The starting design is an 89-residue minibinder modelled against a bacterial peroxiredoxin.

Target sequence: MLQKGDQAPDFTLAASPDKMVTLSDLRGKNVILAFYPADWSPVCTDQMGLYNEMLRFFERHNAVLLGISVDGKWCHQAFAKDRNLHFDLLADFEPKGAVSRQYGVYKNGESLRALFVIDDQGVIQWSYLSPIGENPGADGILQALETMNATA

Starting binder: GELSKKEREKLLKKLKKMYKEMKKFKKWFKKNKKKYPEYADSIDRLIKIALDSYKTYKKDYKSMSSDTVRRIAQLGLDIHKALFRAERQ

Modelled complex:
Amino acid sequence: MLQKGDQAPDFTLAASPDKMVTLSDLRGKNVILAFYPADWSPVCTDQMGLYNEMLRFFERHNAVLLGISVDGKWCHQAFAKDRNLHFDLLADFEPKGAVSRQYGVYKNGESLRALFVIDDQGVIQWSYLSPIGENPGADGILQALETMNATA
Amino acid sequence: GELSKKEREKLLKKLKKMYKEMKKFKKWFKKNKKKYPEYADSIDRLIKIALDSYKTYKKDYKSMSSDTVRRIAQLGLDIHKALFRAERQ
């Protein structure tokens, strides 16, 4: 798993059937990557719902949230619509889990539940690997963003 | 892993403490909500979810599966942590 101080590997993934997101295009903003095993699972649904309600707090820290799983872009679109999510879910679909493997968070055909907070220059400032059955919450993300603002 | 009766009672005590603190936060936020118009609906929804997590847990924790126990308790505790950290900003 990549750690604080590592350059975040660049990627381009589908955010919806009609939209691509490239990590390097987000320089100048902090980026939160939330890798997760699968759409629709109870823990993933709770986690994404919590983060959806926290978006304005992330924006206060100049941060963009992106979810990443191996599900396809149409599955992500349906999940986001059903749960009224207002952030992008990225499809690490083809090659399956390629981005998750670069971040060291791929196992048994799925992304592990992991968080990365990346600064405005693309450097990982905090990372966390959560047990599959546990919602990591938003507290660690907020703490990392606060620390980055205090150092900046 | 399977949660013991003792572990379930410990989580109940943690959630009860969270519930009391969240009720105080709800009262404060109701008075101060107009100062934070961009956050108001989100904070109201998070407060409701956290308070309901305790009520659900208290009612059913003895009969819940261990996975359900962990998920409900963790959701309430995570919301509490996130809101109180965000409030300081």

Two binder helices face the target. On helix 2, Tyr39 and Ile43 lie against target Phe57, while Ser42, Arg45 and Leu46 gather around target Glu53. On helix 3, Arg71 forms a salt bridge with target Asp46, Ala82 touches target Met54, and Arg85 pairs with target Asp139 and Glu146.

All structures and outcomes here are computed, and none has been confirmed by experiment. Each trial makes one change to the baseline, the best binder so far.

What does L46F do in helix 2?

Prediction: The variant is expected to bind far worse. Binder Leu46 rests against target Glu53, whereas with phenylalanine the binder cannot be placed reliably. The ring may be too bulky, though there are no dependable new contacts to confirm this.

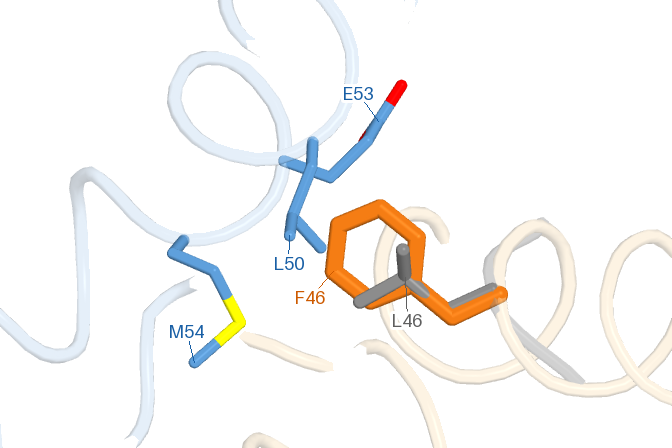
L46F, laid onto the earlier pose, with the old side chain gray, the new one orange, and target Leu50, Glu53 and Met54 blue. Throughout, dashed lines are the polar contacts of just the one model drawn; some don't hold up in repeat predictions, and the text doesn't count them.

How does A86M fare in helix 3?

Prediction: The change is tolerated, and the baseline stays. Methionine keeps alanine's contact with target Phe57 and also reaches Met54, but the extra reach brings no clear benefit.

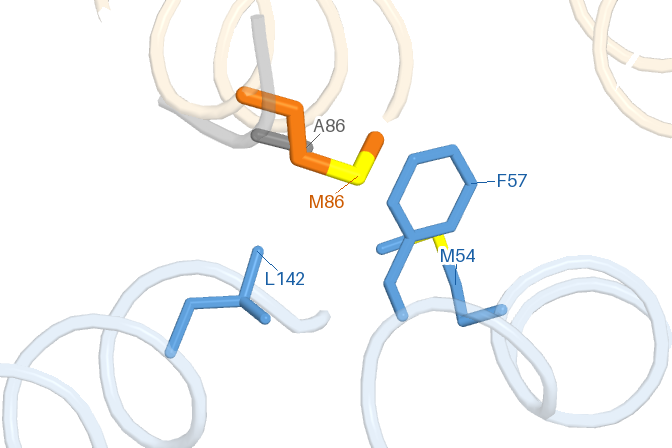
A86M with target Met54, Phe57 and Leu142.

What follows from E38N in helix 2?

Prediction: This design is predicted to bind worse. Binder Glu38 only grazes target Arg56, yet the asparagine variant has no trustworthy placement. Losing a negative charge near that arginine may be responsible.

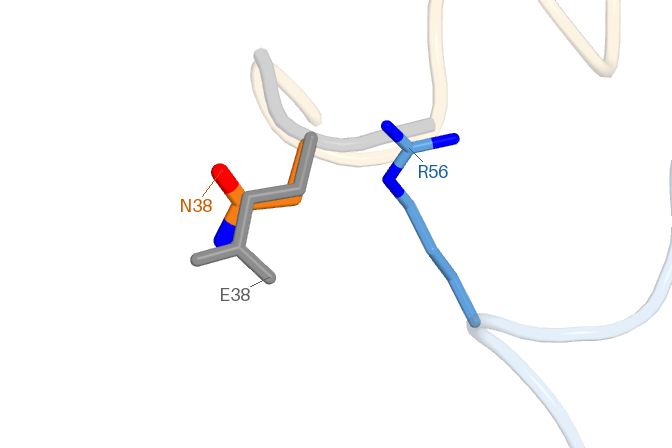
E38N with target Arg56.

What is the effect of A82V in helix 3?

Prediction: The change is advantageous and enters the baseline. Alanine touches only target Met54, while valine also meets Ala138, Asp139 and Leu142. Its two extra methyl groups probably fill a largely nonpolar space that alanine leaves open.

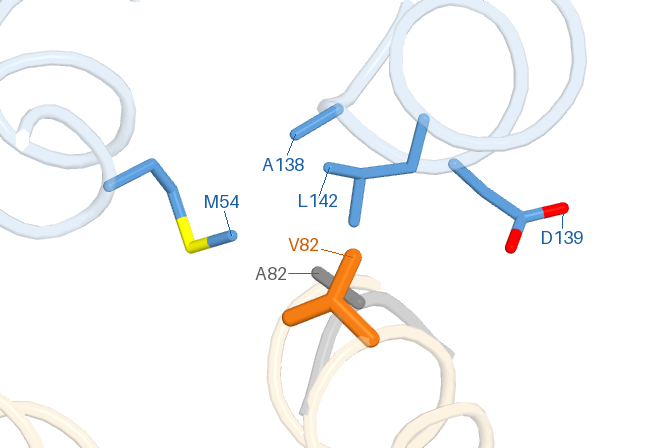
A82V with target Met54, Ala138, Asp139 and Leu142.

How does S42N in helix 2 compare?

Prediction: Modelled binding is about the same, so serine stays. Both small polar side chains sit against target Glu53 and hydrogen-bond to it, apparently doing the same job.

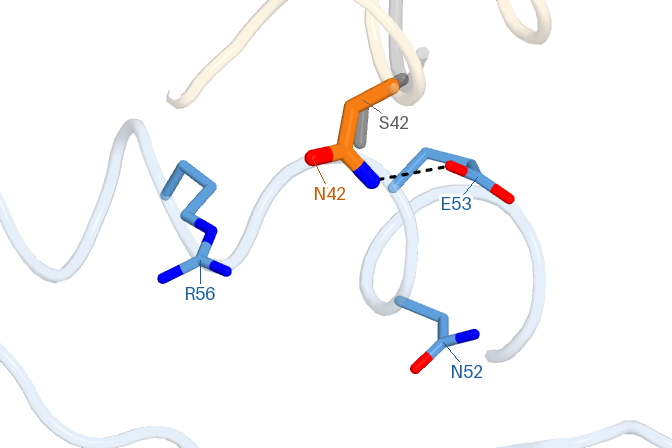
S42N with target Asn52, Glu53 and Arg56.

What happens with Y39W in helix 2?

Prediction: The change is damaging. Tryptophan keeps tyrosine's contacts with target Arg56 and Phe57 and adds Arg60, but binder Ile43 loses touch with target Phe57. The larger ring may gain its reach at the expense of its neighbour's packing.

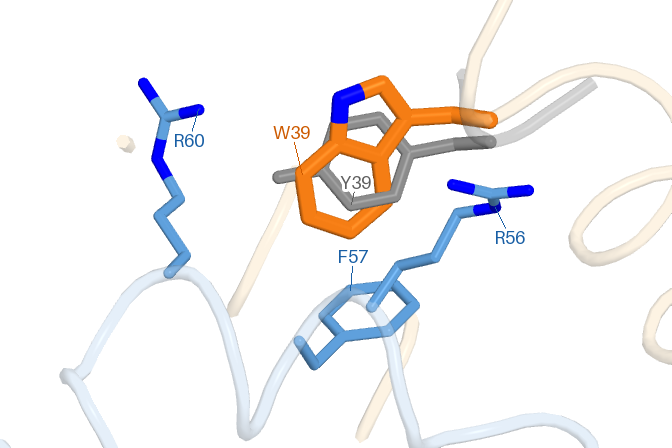
Y39W with target Arg56, Phe57 and Arg60.

What does E87F do in helix 3?

Prediction: The variant is expected to bind far better and becomes the baseline. Glutamate has no lasting target contact, whereas phenylalanine settles against target Phe57. Pairing two aromatic rings plausibly shields nonpolar surface from water. Elsewhere, binder Arg85 gains packing against target Asp139, and binder Val82 loses its contact with target Leu142.

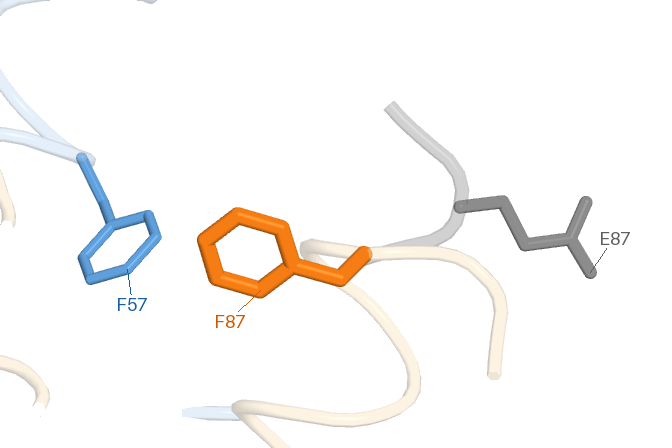
E87F with target Phe57.

How does R88M fare in the loop after helix 3?

Prediction: The design is predicted to bind worse. Binder Arg88 forms a salt bridge with target Glu146, while methionine finds no regular partner. Binder Arg85 also stops packing against target Asp139 and Leu142, although binder Val82 regains the latter. A positive charge seems useful beside this acidic patch.

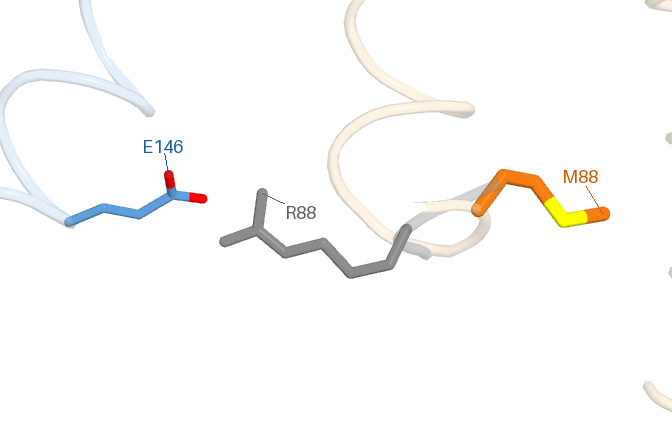
R88M with target Glu146.

What is the effect of E38D in helix 2?

Prediction: It is tolerated, without displacing the baseline. Aspartate turns glutamate's glancing contact with target Arg56 into a salt bridge, and binder Tyr39 gains packing and a hydrogen bond with target Arg60. These additions bring no net gain, suggesting that keeping the charge matters more than the exact pairing.

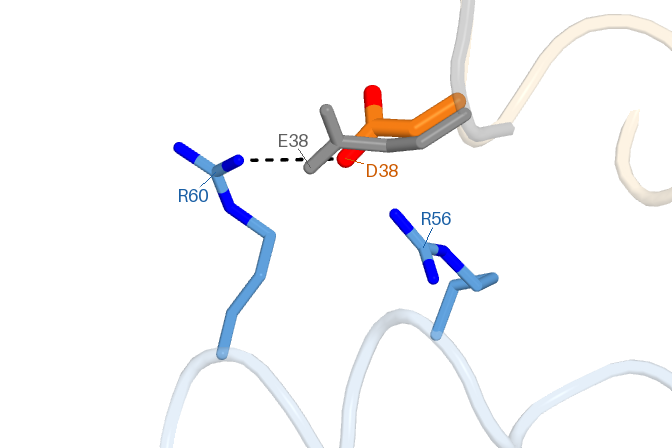
E38D with target Arg56 and Arg60.

What follows from L83D in helix 3?

Prediction: The change is severely damaging. Neither side chain has a consistent target contact, but the surrounding interface shifts. Binder Val82 loses target Ala138 and Asp139, and binder Arg85 no longer packs against that aspartate. New contacts from binder Phe84 to target Phe57, and a backbone hydrogen bond from binder Phe87 to target Arg60, do not compensate. Leucine may support the binder's own fold, which a charged group could disturb.

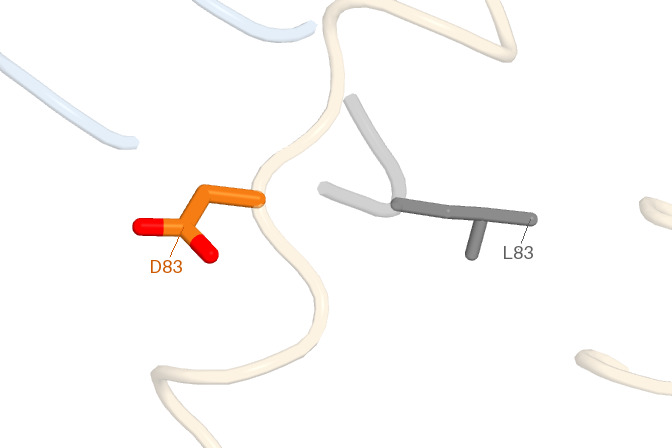
L83D, with the old binder laid onto the new pose and no target residue near enough to draw.

What happens with E38H in helix 2?

Prediction: This variant is expected to bind far worse. Where glutamate brushes target Arg56, histidine leaves the binder's position uncertain. Like asparagine, it lacks the negative charge that the tolerated aspartate retains, so charge is a reasonable reading of all three results.

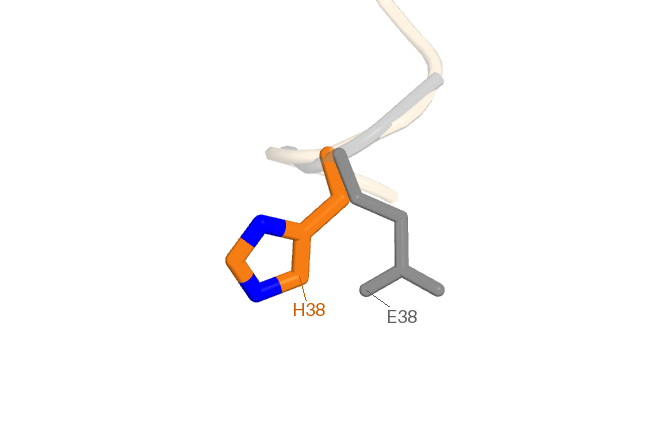
E38H, with no target residue near enough to draw.

How does D78A in helix 3 compare?

Prediction: The change is strongly advantageous and is carried forward. Aspartate lies against target Gly137, while alanine only skims that glycine and target Leu50. Binder Leu46 now reaches target Leu50, and binder Lys81 forms a salt bridge with target Asp139. Removing a carboxylate from beside nonpolar and acidic target residues probably lets these neighbours settle into place.

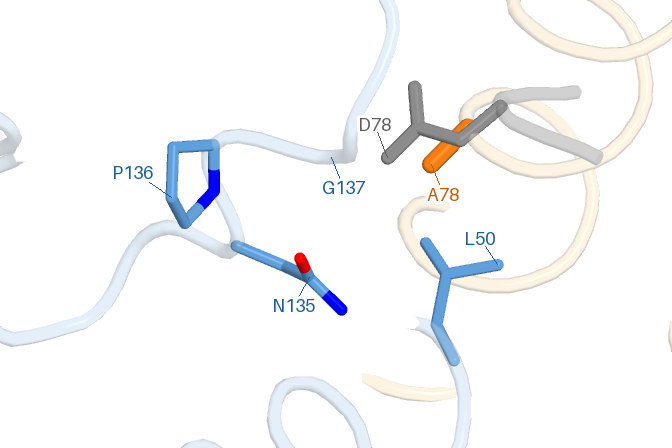
D78A with target Leu50, Asn135, Pro136 and Gly137.

What does Y39I do in helix 2?

Prediction: Computed binding is essentially unchanged, and tyrosine remains. Isoleucine meets the same target residues, Arg56 and Phe57. Together with the tryptophan result, this suggests that the position needs moderate hydrophobic bulk and can do without a ring.

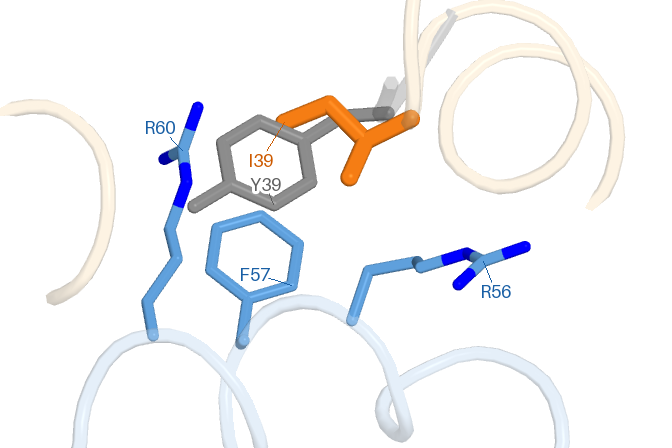
Y39I with target Arg56, Phe57 and Arg60.

How does L75F fare in helix 3?

Prediction: The change is neutral and is not kept. Leucine and phenylalanine both rest on target Asp46, so the ring fits but finds no new partner. Binder Arg85 loses its salt bridge with target Asp139 at no evident cost.

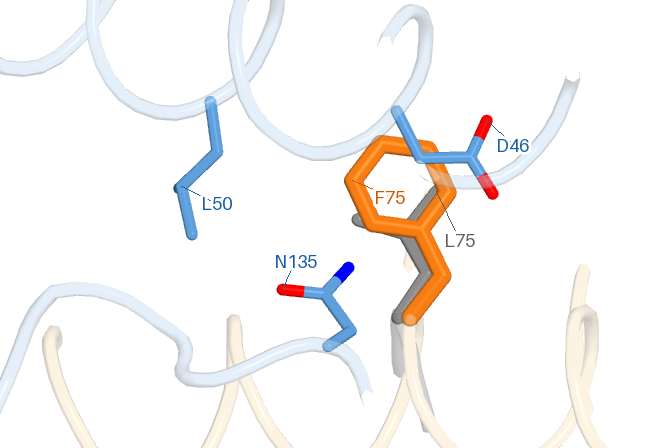
L75F with target Asp46, Leu50 and Asn135.

What is the effect of R85F in helix 3?

Prediction: The variant is expected to bind about as well, leaving the baseline in place. Phenylalanine still lies against target Leu142, Gln143 and Glu146, but gives up the Asp139 contact and arginine's salt bridges. The bridge from binder Lys81 to target Asp139 also disappears. Nonpolar packing may offset the lost charge pairs.

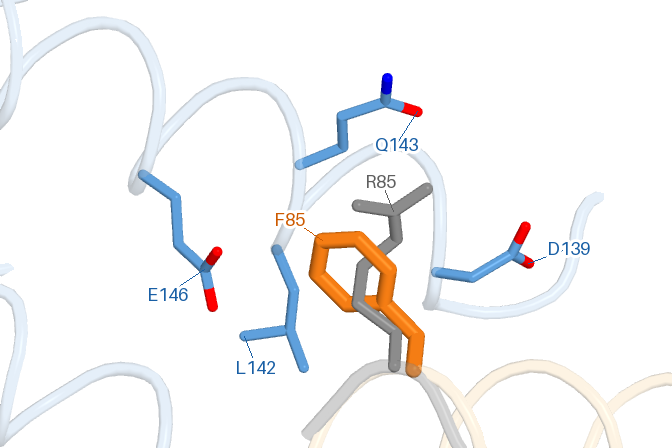
R85F with target Asp139, Leu142, Gln143 and Glu146.

What follows from K81N in helix 3?

Prediction: It is tolerated but not adopted. Asparagine touches target Asp139 without lysine's salt bridge, and binder Arg85 loses its own bridge to that residue. Charge pairing with this aspartate appears to contribute little.

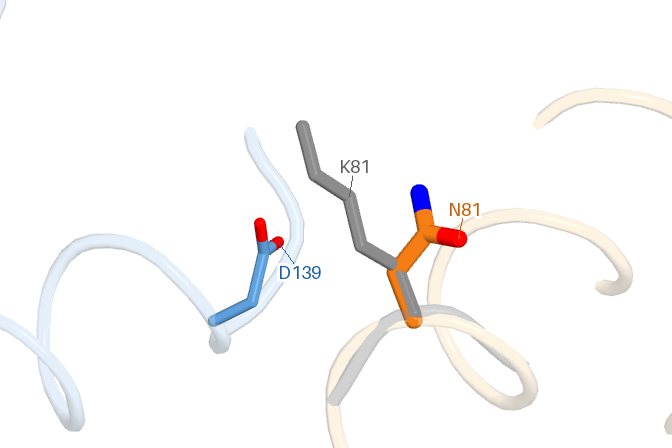
K81N with target Asp139.

The best design overall combines A82V, E87F and D78A, and is predicted to bind far better than the start, with a confidently modelled interface.

Final binder: GELSKKEREKLLKKLKKMYKEMKKFKKWFKKNKKKYPEYADSIDRLIKIALDSYKTYKKDYKSMSSDTVRRIAQLGLAIHKVLFRAFRQ

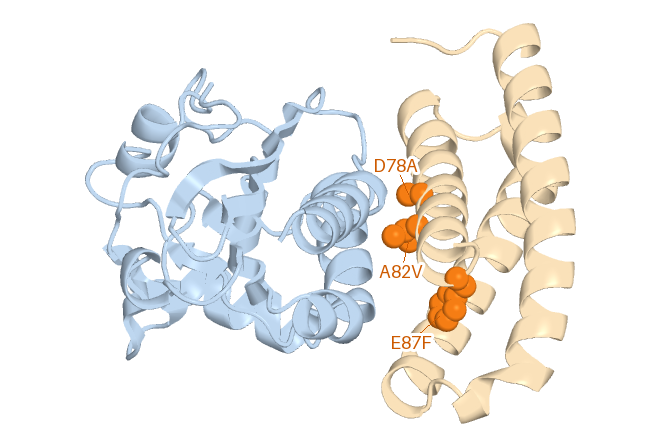
The final complex, with the target pale blue, the binder pale orange, and the side chains changed by D78A, A82V and E87F as orange spheres.

The predictions favor a binder that covers the target's nonpolar residues with well-sized hydrophobic side chains. Binder Phe87 joins Tyr39, Ile43 and Ala86 around target Phe57, with isoleucine also acceptable at 39 and methionine at 86. Binder Val82 fits against target Met54, Ala138 and Leu142, and a small, uncharged residue at 78 accompanies packing of binder Leu46 on target Leu50.

Around that centre, the predictions favor an acidic side chain at binder position 38 and arginine at 88, while serine or asparagine serves at 42. Binder Arg45 and Arg71 pair with target Glu53 and Asp46, and binder Gln74 hydrogen-bonds to the backbone of target Asn135, though no trial tests these positions. Salt bridges from binder positions 81 and 85 appear replaceable. The binder changes to avoid are larger rings such as tryptophan at 39 or phenylalanine at 46, loss of charge at 38 or 88, and acidic residues at 78, 83 or 87.